# Nanobody variants against an anti-sigma factor

The target is an anti-sigma factor from Microvirga aerophila, possibly a single domain of it.

Target sequence: MLGFLLGWSVRNFDIPPLGASAQVRALKHDATSAHRLLAAGGLASAFLTAEEAQLQRWVQRRVGGSFKIPDLSEFGMRFMGGQILPYKQDNAVALLLYRDDKGGRVTVYLRAGEHGQTRLHSARLDDTLVFYWLDSRCGYVVAAAPDLERLSNIAKAVYDYFERPSDDGARL

Starting nanobody, numbered sequentially like the target: QVQLQESGGGLVQAGGSLRLSCAASGSVFDVAVVTWYRQAPGKQREWVATMLSEGSTTYASSVEGRFTLSRDNAKNTVYLQMNSLKPEDTAVYYCNLFLEFRKYWGQGTQVTVSS

The predicted pose of the binder on its target:
């Protein structure tokens, strides 16, 4: 008796990136899923209801340092809203949505409690391009539709916003 | 400062194959975006293919199915395998590296496809 699993051809599944750790794989996957949900439209205004000051204070209390909503207006991106979500144990995810005048959307996904130090990485998961990195406090993902030049410039602004040292020596 | 060196160009008949190499002066390809461009004389530079730092690849429609990107991180080299070459593929091919928000260019390598 032979049980042959016909779950279907391997080409129906995306092969996971080689060498990715479980931590990084989950970060990319979860951030991409959030982006796709928010990029579908309609749900963002009902879900992303945190006030900016409350969002900043709540994230700062969870991850430390000084968190501010990145200003992406130089790219024509307007902040549409954000939310704080619980994530495993006592950690949190901050989710930020931006939109341009043509309906293009960018999400910034920040996950507290991830420890690591990585350089800048890039990946594509289906129709979503991501730039991501970890520092000593958080994992960060900037996600959008695949436009490498545009997203790399936006990701640089977000990266500079979070990774620049402040005058008081803390990441603020 | 990263230096790039393209190689592997040459003259080939239509239907033939070439493999281009882009070698870097440091161990960078696991954190870089690598893009191949080409430019024929008197024409605008054209995007050919991109490899993201995790190895995901995308191709221009004119080369998809014929060209394949790969890399060897131990040799600090990215390869562009070009099969089923056409006279329209004749151009100088350039390797571009996007690393830590900076761009680096190689000198280019000539590919000539005769009919």
């Amino acid at each position: 008796m032979l049980g042959f699993l016909l779950g279907w051809s391997v080409r129906n599944f995306d092969i996971p990136p080689l060498g990715a750790s479980a931590q990084v794989r989950a970060l990319k996957h979860d951030a991409t899923s959030a982006h796709r949900l928010l990029a579908a439209g309609g749900l963002a205004s009902a879900f992303l209801t945190a006030e900016e000051a409350q969002l900043q204070r709540w994230v700062q209390r969870r991850v430390g340092g000084s968190f501010k909503i990145p200003d992406l207006s130089e790219f024509g991106m307007r902040f549409m809203g954000g939310q704080i979500l619980p994530y495993k144990q006592d950690n949190a995810v901050a989710l930020l949505l931006y939109r341009d005048d043509k309906g293009g959307r960018v999400t910034v996904y920040l996950r507290a409690g991830e420890h690591g130090q990585t350089r800048l990485h890039s990946a594509r998961l289906d129709d979503t391009l991501v730039f991501y990195w970890l520092d000593s406090r958080c994992g960060y993902v900037v996600a959008a539709a695949p436009d490498l030049e545009r997203l790399s410039n936006i990701a640089k602004a977000v990266y500079d916003y979070f990774e620049r040292p402040s005058d008081d020596g803390a990441r603020l | 400062q990263v230096q790039l060196q393209e190689s592997g160009g040459g003259l080939v008949q239509a239907g033939g194959s070439l493999r281009l190499s882009c070698a870097a002066s440091g161990s960078v390809f696991d954190v870089a975006v690598v893009t191949w461009y080409r430019q024929a004389p008197g024409k605008q530079r054209e995007w050919v293919a991109t490899m993201l730092s995790e190895g995901s690849t995308t191709y221009a429609s004119s080369v998809e199915g014929r060209f394949t990107l790969s890399r060897d991180n131990a040799k600090n080299t990215v390869y562009l395998q070009m099969n089923s070459l056409k006279p329209e593929d004749t151009a100088v091919y350039y390797c571009n590296l996007f690393l830590e928000f900076r761009k680096y260019w190689g000198q280019g390598t000539q590919v000539t496809v005769s009919s």

Every structure and every effect on binding here is a computational prediction, not a measurement.

## V31→M

The binder's V31, in CDR1, rests against R119 in a target loop. Is V31→M a predicted gain, a loss, or neutral for binding?

Result: A predicted loss, so the starting design remains the incumbent, the best so far. The variant cannot be placed reliably on the target, leaving no contacts to explain the outcome. Perhaps flexible methionine offers R119 a less settled surface than compact valine does.

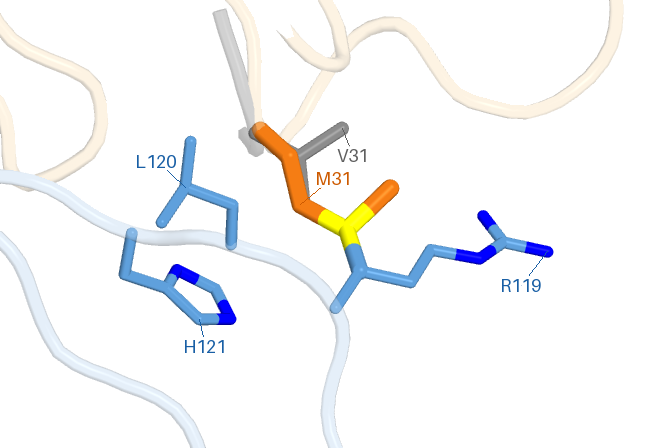
V31→M beside target R119, L120 and H121, with the old side chain gray, the new one orange and target residues blue. Each close-up shows one of several predicted models, with close polar atoms joined by dashes; the text counts only contacts that most of the models share.

## L52→S + E100→D

In CDR2, L52 lies against target strand residues S122, A123, R124 and L129. In CDR3, E100 touches the target's R119 and forms a salt bridge with it. Which bin suits L52→S + E100→D: predicted stronger binder, weaker binder, or no change?

Result: A much weaker predicted binder, and the incumbent stays. No dependable complex emerges. Small, polar serine probably leaves the leucine's patch uncovered, though the two replacements cannot be separated here.

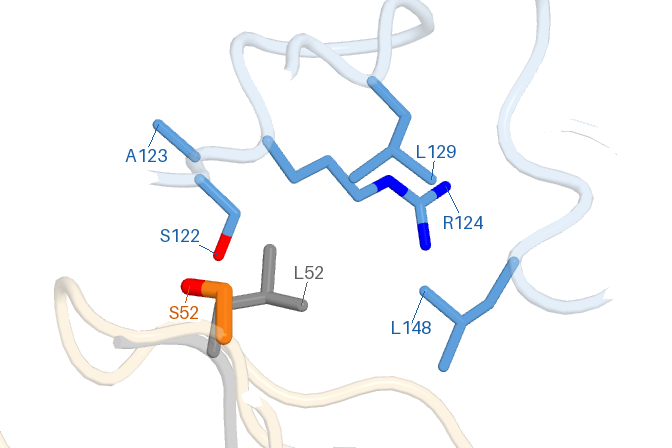
L52→S with target S122, A123, R124, L129 and L148.

## F101→W

F101 in CDR3 sits between the target's loop residue L120 and helix residues A155, K156 and Y159. Weaker or stronger: how is the binder with F101→W predicted to fare?

Result: Stronger in the prediction, and this variant becomes the incumbent. W101 keeps the same partners, while the binder's E54 loses its packing against target Y132. The larger ring likely covers more of a site lined by nonpolar side chains and the hydrocarbon stem of a lysine.

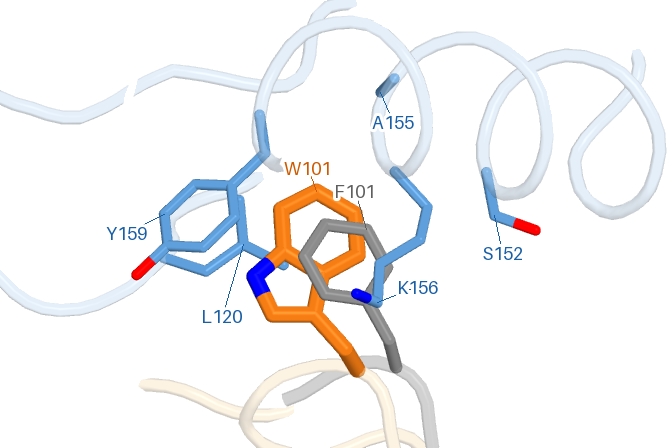
F101→W among target L120, S152, A155, K156 and Y159.

## V31→W + E100→D

The binder's V31 and E100 both touch target R119. In this incumbent, E100 also makes its salt bridge and hydrogen-bonds to the backbone of target L120. Can V31→W + E100→D be regarded as beneficial for predicted engagement of the target?

Result: Yes, it is predicted to be beneficial, and both replacements carry forward. W31 lies against R119, and the shorter D100 keeps only the salt bridge. Elsewhere, binder V33 meets target F131, binder E54 regains its packing on Y132, and binder K103 hydrogen-bonds to target N153. A broad ring against arginine with an acid nearby is plausible chemistry, but neither replacement can claim the credit alone.

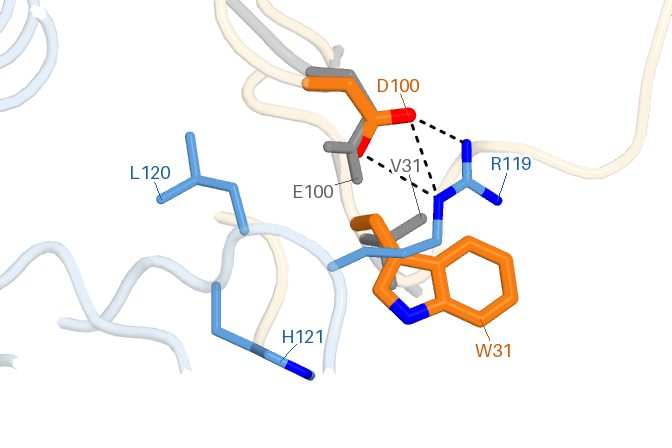
V31→W + E100→D beside target R119, L120 and H121.

## W31→E

The binder's W31 now leans on the positively charged target R119. What happens to predicted binding with W31→E?

Result: Predicted binding gets much weaker, so W31 stays. The binding mode becomes uncertain. Since D100 already supplies a negative charge to R119, position 31 may serve better as a packing surface than as another acid.

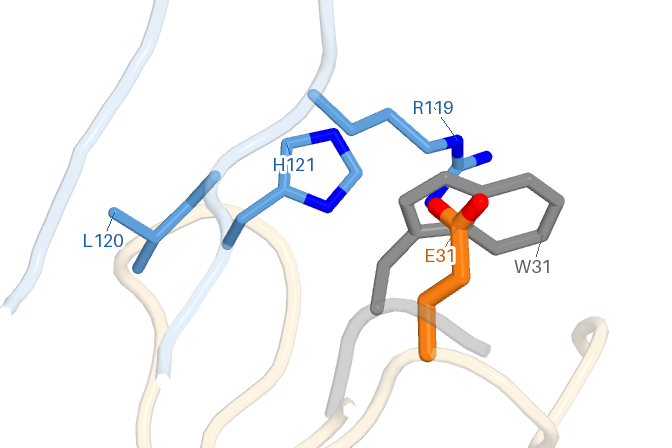
W31→E near target R119, L120 and H121.

## S56→E

S56 in CDR2 only grazes R124 on the target strand. Does S56→E earn the label of predicted gain, loss, or neutral?

Result: A predicted gain, giving a new incumbent. E56 reaches target A123 and R124, and binder W31 adds contact with target H121, although the V33 contact with F131 and the K103 bond to N153 disappear. The longer side chain probably helps by extending the interface along the strand. Its charge may also suit R124, but no salt bridge is seen.

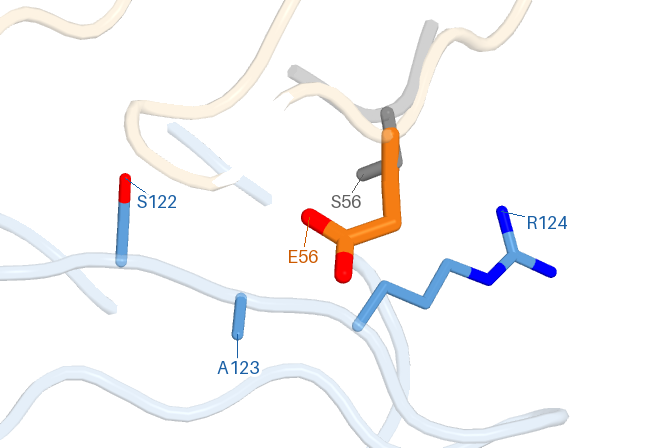
S56→E alongside target S122, A123 and R124.

## S53→T + D100→T

S53 in CDR2 hydrogen-bonds to target S122, with backbone and side-chain atoms taking part. The binder's D100 pairs with target R119. Where does the prediction sort S53→T + D100→T: stronger binder, weaker binder, or no change?

Result: A far weaker predicted binder, and neither replacement is kept. T53 preserves the bonds to S122, but T100 has no lasting contact with the target, and binder E54 loses its backbone bond to S122. The missing salt bridge is a likely cause, though threonine's extra methyl at 53 could also disturb CDR2.

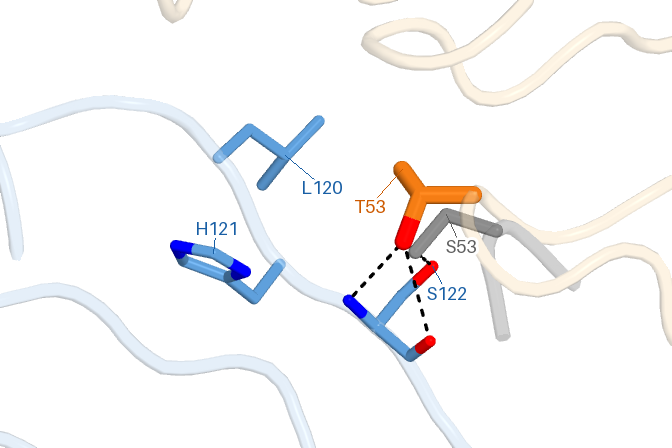
S53→T with target L120, H121 and S122.

## F98→W

F98 in CDR3 touches target L120, F131 and S152, where a loop, a strand and a helix come together. Is the binder with F98→W predicted to be weaker or stronger?

Result: Weaker in the prediction, so F98 stays. W98 reaches the same residues, but binder V33 loses target L148, and binder W101 loses a contact with target W133 that it has in the incumbent. The bigger ring seems to crowd this junction and ease its neighbors away.

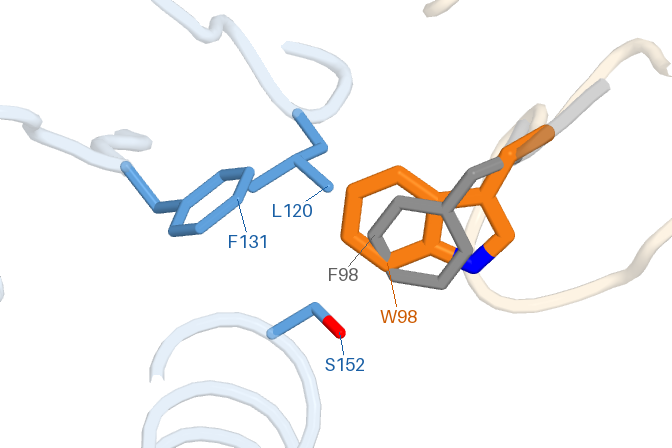
F98→W among target L120, F131 and S152.

## D30→Y + W101→E

D30 in CDR1 just brushes target H121, while the binder's W101 nestles among target L120, W133, A155, K156 and Y159. Should D30→Y + W101→E be expected to benefit engagement?

Result: No, it is predicted to be strongly detrimental, and the incumbent holds. No trustworthy arrangement of the two proteins is found. Putting a charge in place of a ring at a largely nonpolar site is the likelier cause, even with K156 nearby, but the share of Y30 is unknown.

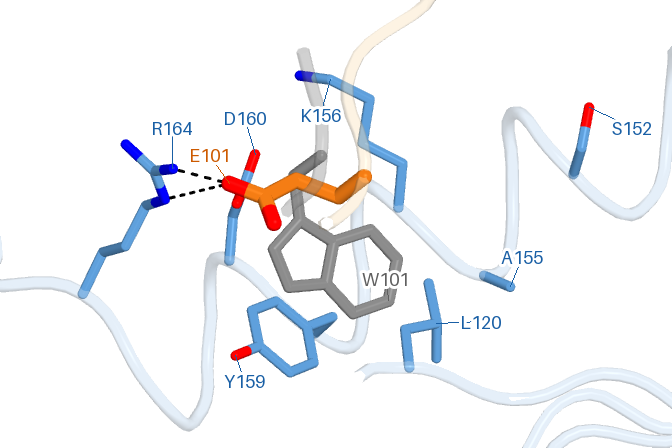
W101→E with target L120, S152, A155, K156, Y159, D160 and R164.

## F98→L

The binder's F98 still spans target L120, F131 and S152. What becomes of predicted binding if we go with F98→L?

Result: Predicted binding is roughly unchanged, and the incumbent keeps F98. L98 touches only F131, and binder W31 slips off target H121. Those contacts appear dispensable here. Taken with F98→W, this suggests that a moderately sized hydrophobic residue against F131 is enough, and that extra bulk is harder to accommodate.

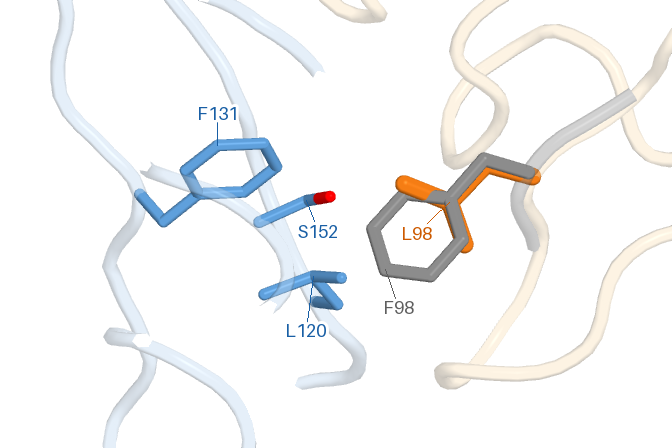
F98→L among target L120, F131 and S152.

## S53→R

The binder's small S53 sits close to the target strand, hydrogen-bonded to S122. Would you call S53→R a predicted gain, a loss, or neutral?

Result: A large predicted loss, so S53 stays. The variant has no convincing docked position. Arginine probably cannot fit where serine's short hydroxyl meets the strand, and it brings positive charge to a region already bearing target R119 and R124.

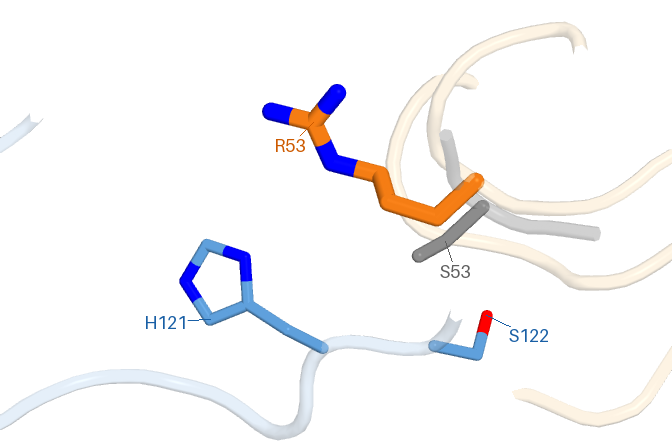
S53→R next to target H121 and S122.

## W31→R + E54→W

The binder's W31 covers target R119 and H121. E54, in CDR2, touches target K28, A123 and Y132, forming a salt bridge to K28, a hydrogen bond to Y132 and a backbone-to-backbone bond with S122. Which predicted bin takes W31→R + E54→W: stronger, weaker, or no change?

Result: Much weaker predicted binding, leaving the incumbent in place. The modelled complex is too uncertain to read contacts from. Either replacement could be responsible, since R31 would face another arginine and W54 cannot supply the charge that pairs with K28.

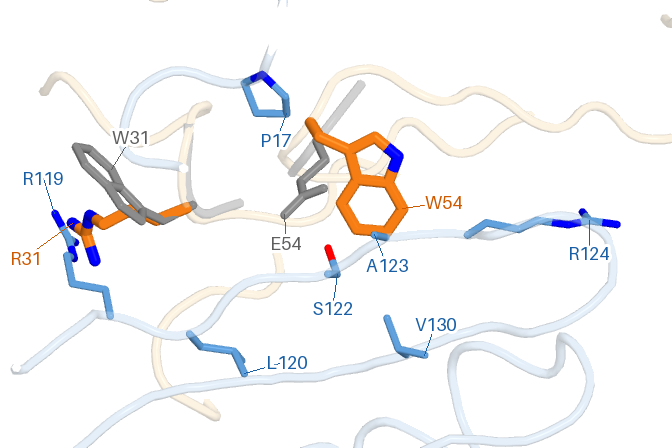
E54→W and W31→R, with the variant laid onto the earlier design's pose, near target R119, L120, S122, A123 and R124.

## W31→V + W101→F

The binder's W31 touches target R119 and H121, and its W101 touches L120, W133, A155, K156 and Y159. Weaker or stronger: what is predicted for W31→V + W101→F, which restores both starting residues?

Result: Weaker by prediction, so both tryptophans stay. V31 holds R119 but not H121, and F101 keeps every partner except W133. The smaller side chains apparently cover less of the target. This agrees with the earlier predicted gain from F101→W, but does not isolate position 31.

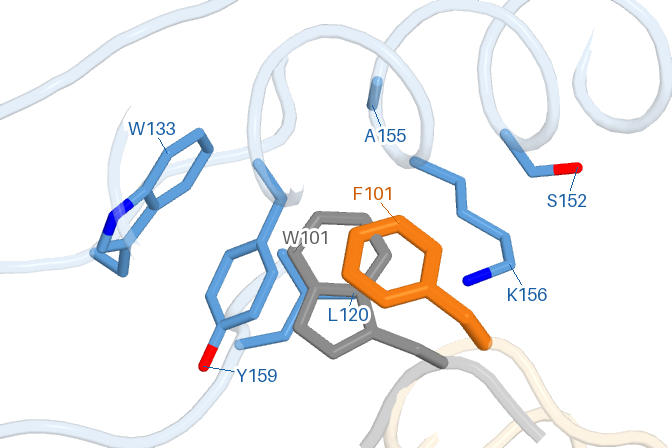
W101→F among target L120, W133, S152, A155, K156 and Y159.

## L52→D

The binder's L52 lies across target S122, A123, R124 and L129. Can L52→D be counted as beneficial for predicted engagement?

Result: No, it is predicted to be severely detrimental, and L52 stays. No reliable fit to the target is found. Despite the nearby R124, this patch seems to need nonpolar cover, which would also fit the outcome of the variant carrying L52→S.

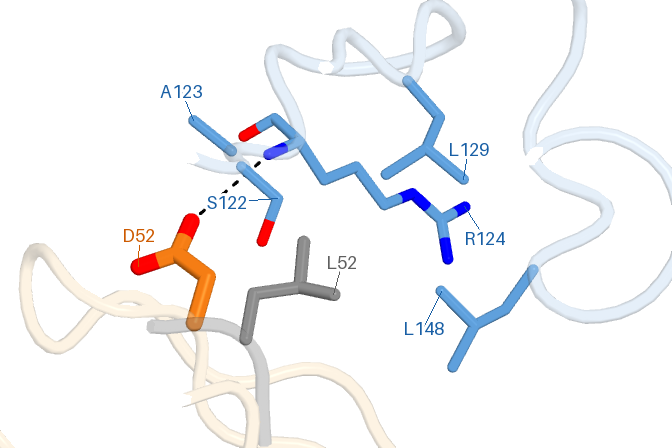
L52→D with target S122, A123, R124, L129 and L148.

## W31→V + E54→D

The binder's W31 rests on target R119 and H121. Its E54 touches A123, bonds to the S122 backbone, and reaches K28 and Y132 with its acid group. What happens to predicted binding with W31→V + E54→D?

Result: Predicted binding gets weaker, and the incumbent stands. V31 touches only R119. D54 keeps A123 and the backbone bond but loses K28 and Y132, and binder E56 comes away from A123 and R124. Aspartate appears too short to do glutamate's job, although the lost tryptophan may contribute too.

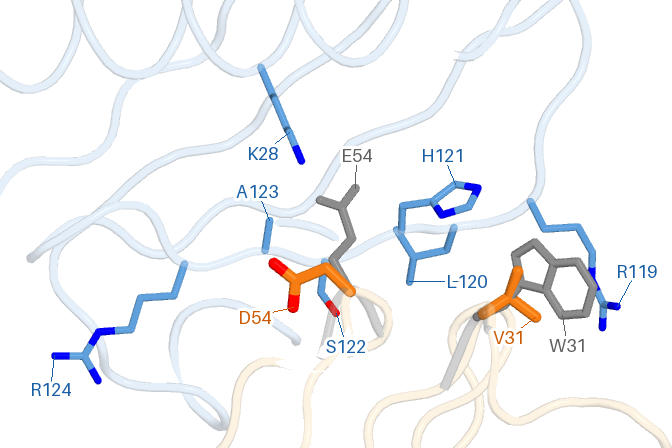
E54→D and W31→V with target K28, R119, H121, S122, A123 and R124.

## W31→Q + F98→W

The binder's W31 meets target R119 and H121, while its F98 meets L120, F131 and S152. Is W31→Q + F98→W a predicted gain, a loss, or neutral?

Result: A large predicted loss, and neither replacement is kept. The binder shifts on the target. Q31 touches and hydrogen-bonds to R119, and binder D100 now also packs against that arginine, but W98 retains only S152 and binder W101 loses W133. F98→W alone costs less, so Q31 likely adds to the damage despite its hydrogen bond.

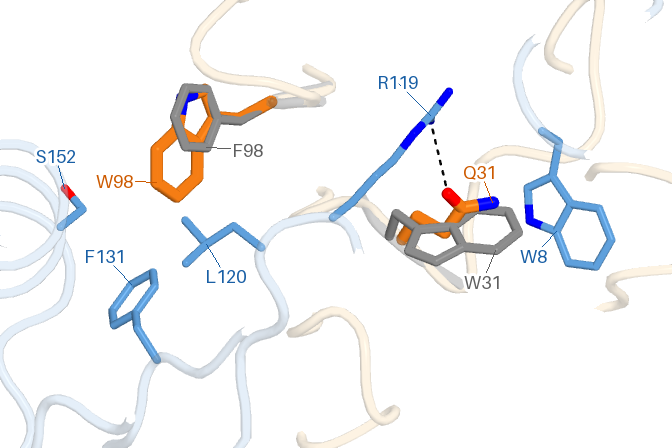
W31→Q and F98→W, with the old binder laid onto the variant's pose, near target W8, R119, L120, F131 and S152.

## The best design and what the target wants

The best design carries V31→W + S56→E + E100→D + F101→W. It is predicted to bind far better than the start, with a confidently modelled interface.

Final sequence: QVQLQESGGGLVQAGGSLRLSCAASGSVFDWAVVTWYRQAPGKQREWVATMLSEGETTYASSVEGRFTLSRDNAKNTVYLQMNSLKPEDTAVYYCNLFLDWRKYWGQGTQVTVSS

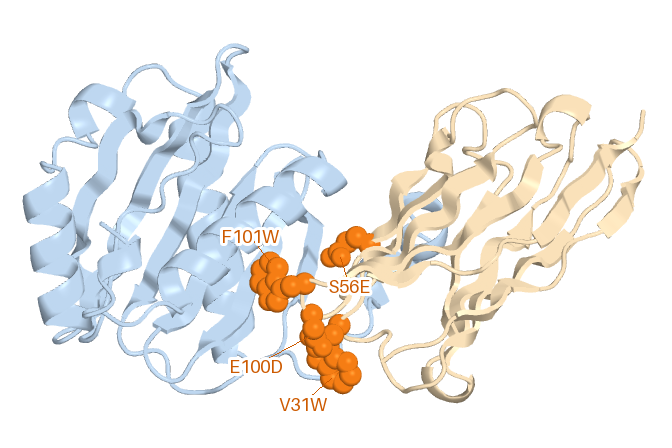
The whole final complex, with the target pale blue, the binder pale orange and the side chains that differ from the start as orange spheres.

Along the target's S122 to R124 strand, the predictions favor a CDR2 with hydrophobic leucine at 52, small hydrogen-bonding serine at 53, and a glutamate at 54 long enough to reach K28 and Y132. Glutamate at 56 extends this contact, and binder T58 also touches R124.

Around target R119, they favor a firm nonpolar surface at binder position 31, tryptophan in the best design, with an acid at 100 for the salt bridge. Toward the target's helix, they favor tryptophan at 101 and a medium-sized hydrophobic residue at 98, either phenylalanine or leucine, while binder V33 rests on L148.

The predictions argue against flexible or polar side chains at 31, charge at 52, and extra bulk at 53 or 98. On the less direct evidence of paired replacements, they also discourage charge at 101, shortening or removing the acid at 54, and removing the one at 100. An opposite charge nearby on the target appears to be a poor reason to give up good packing.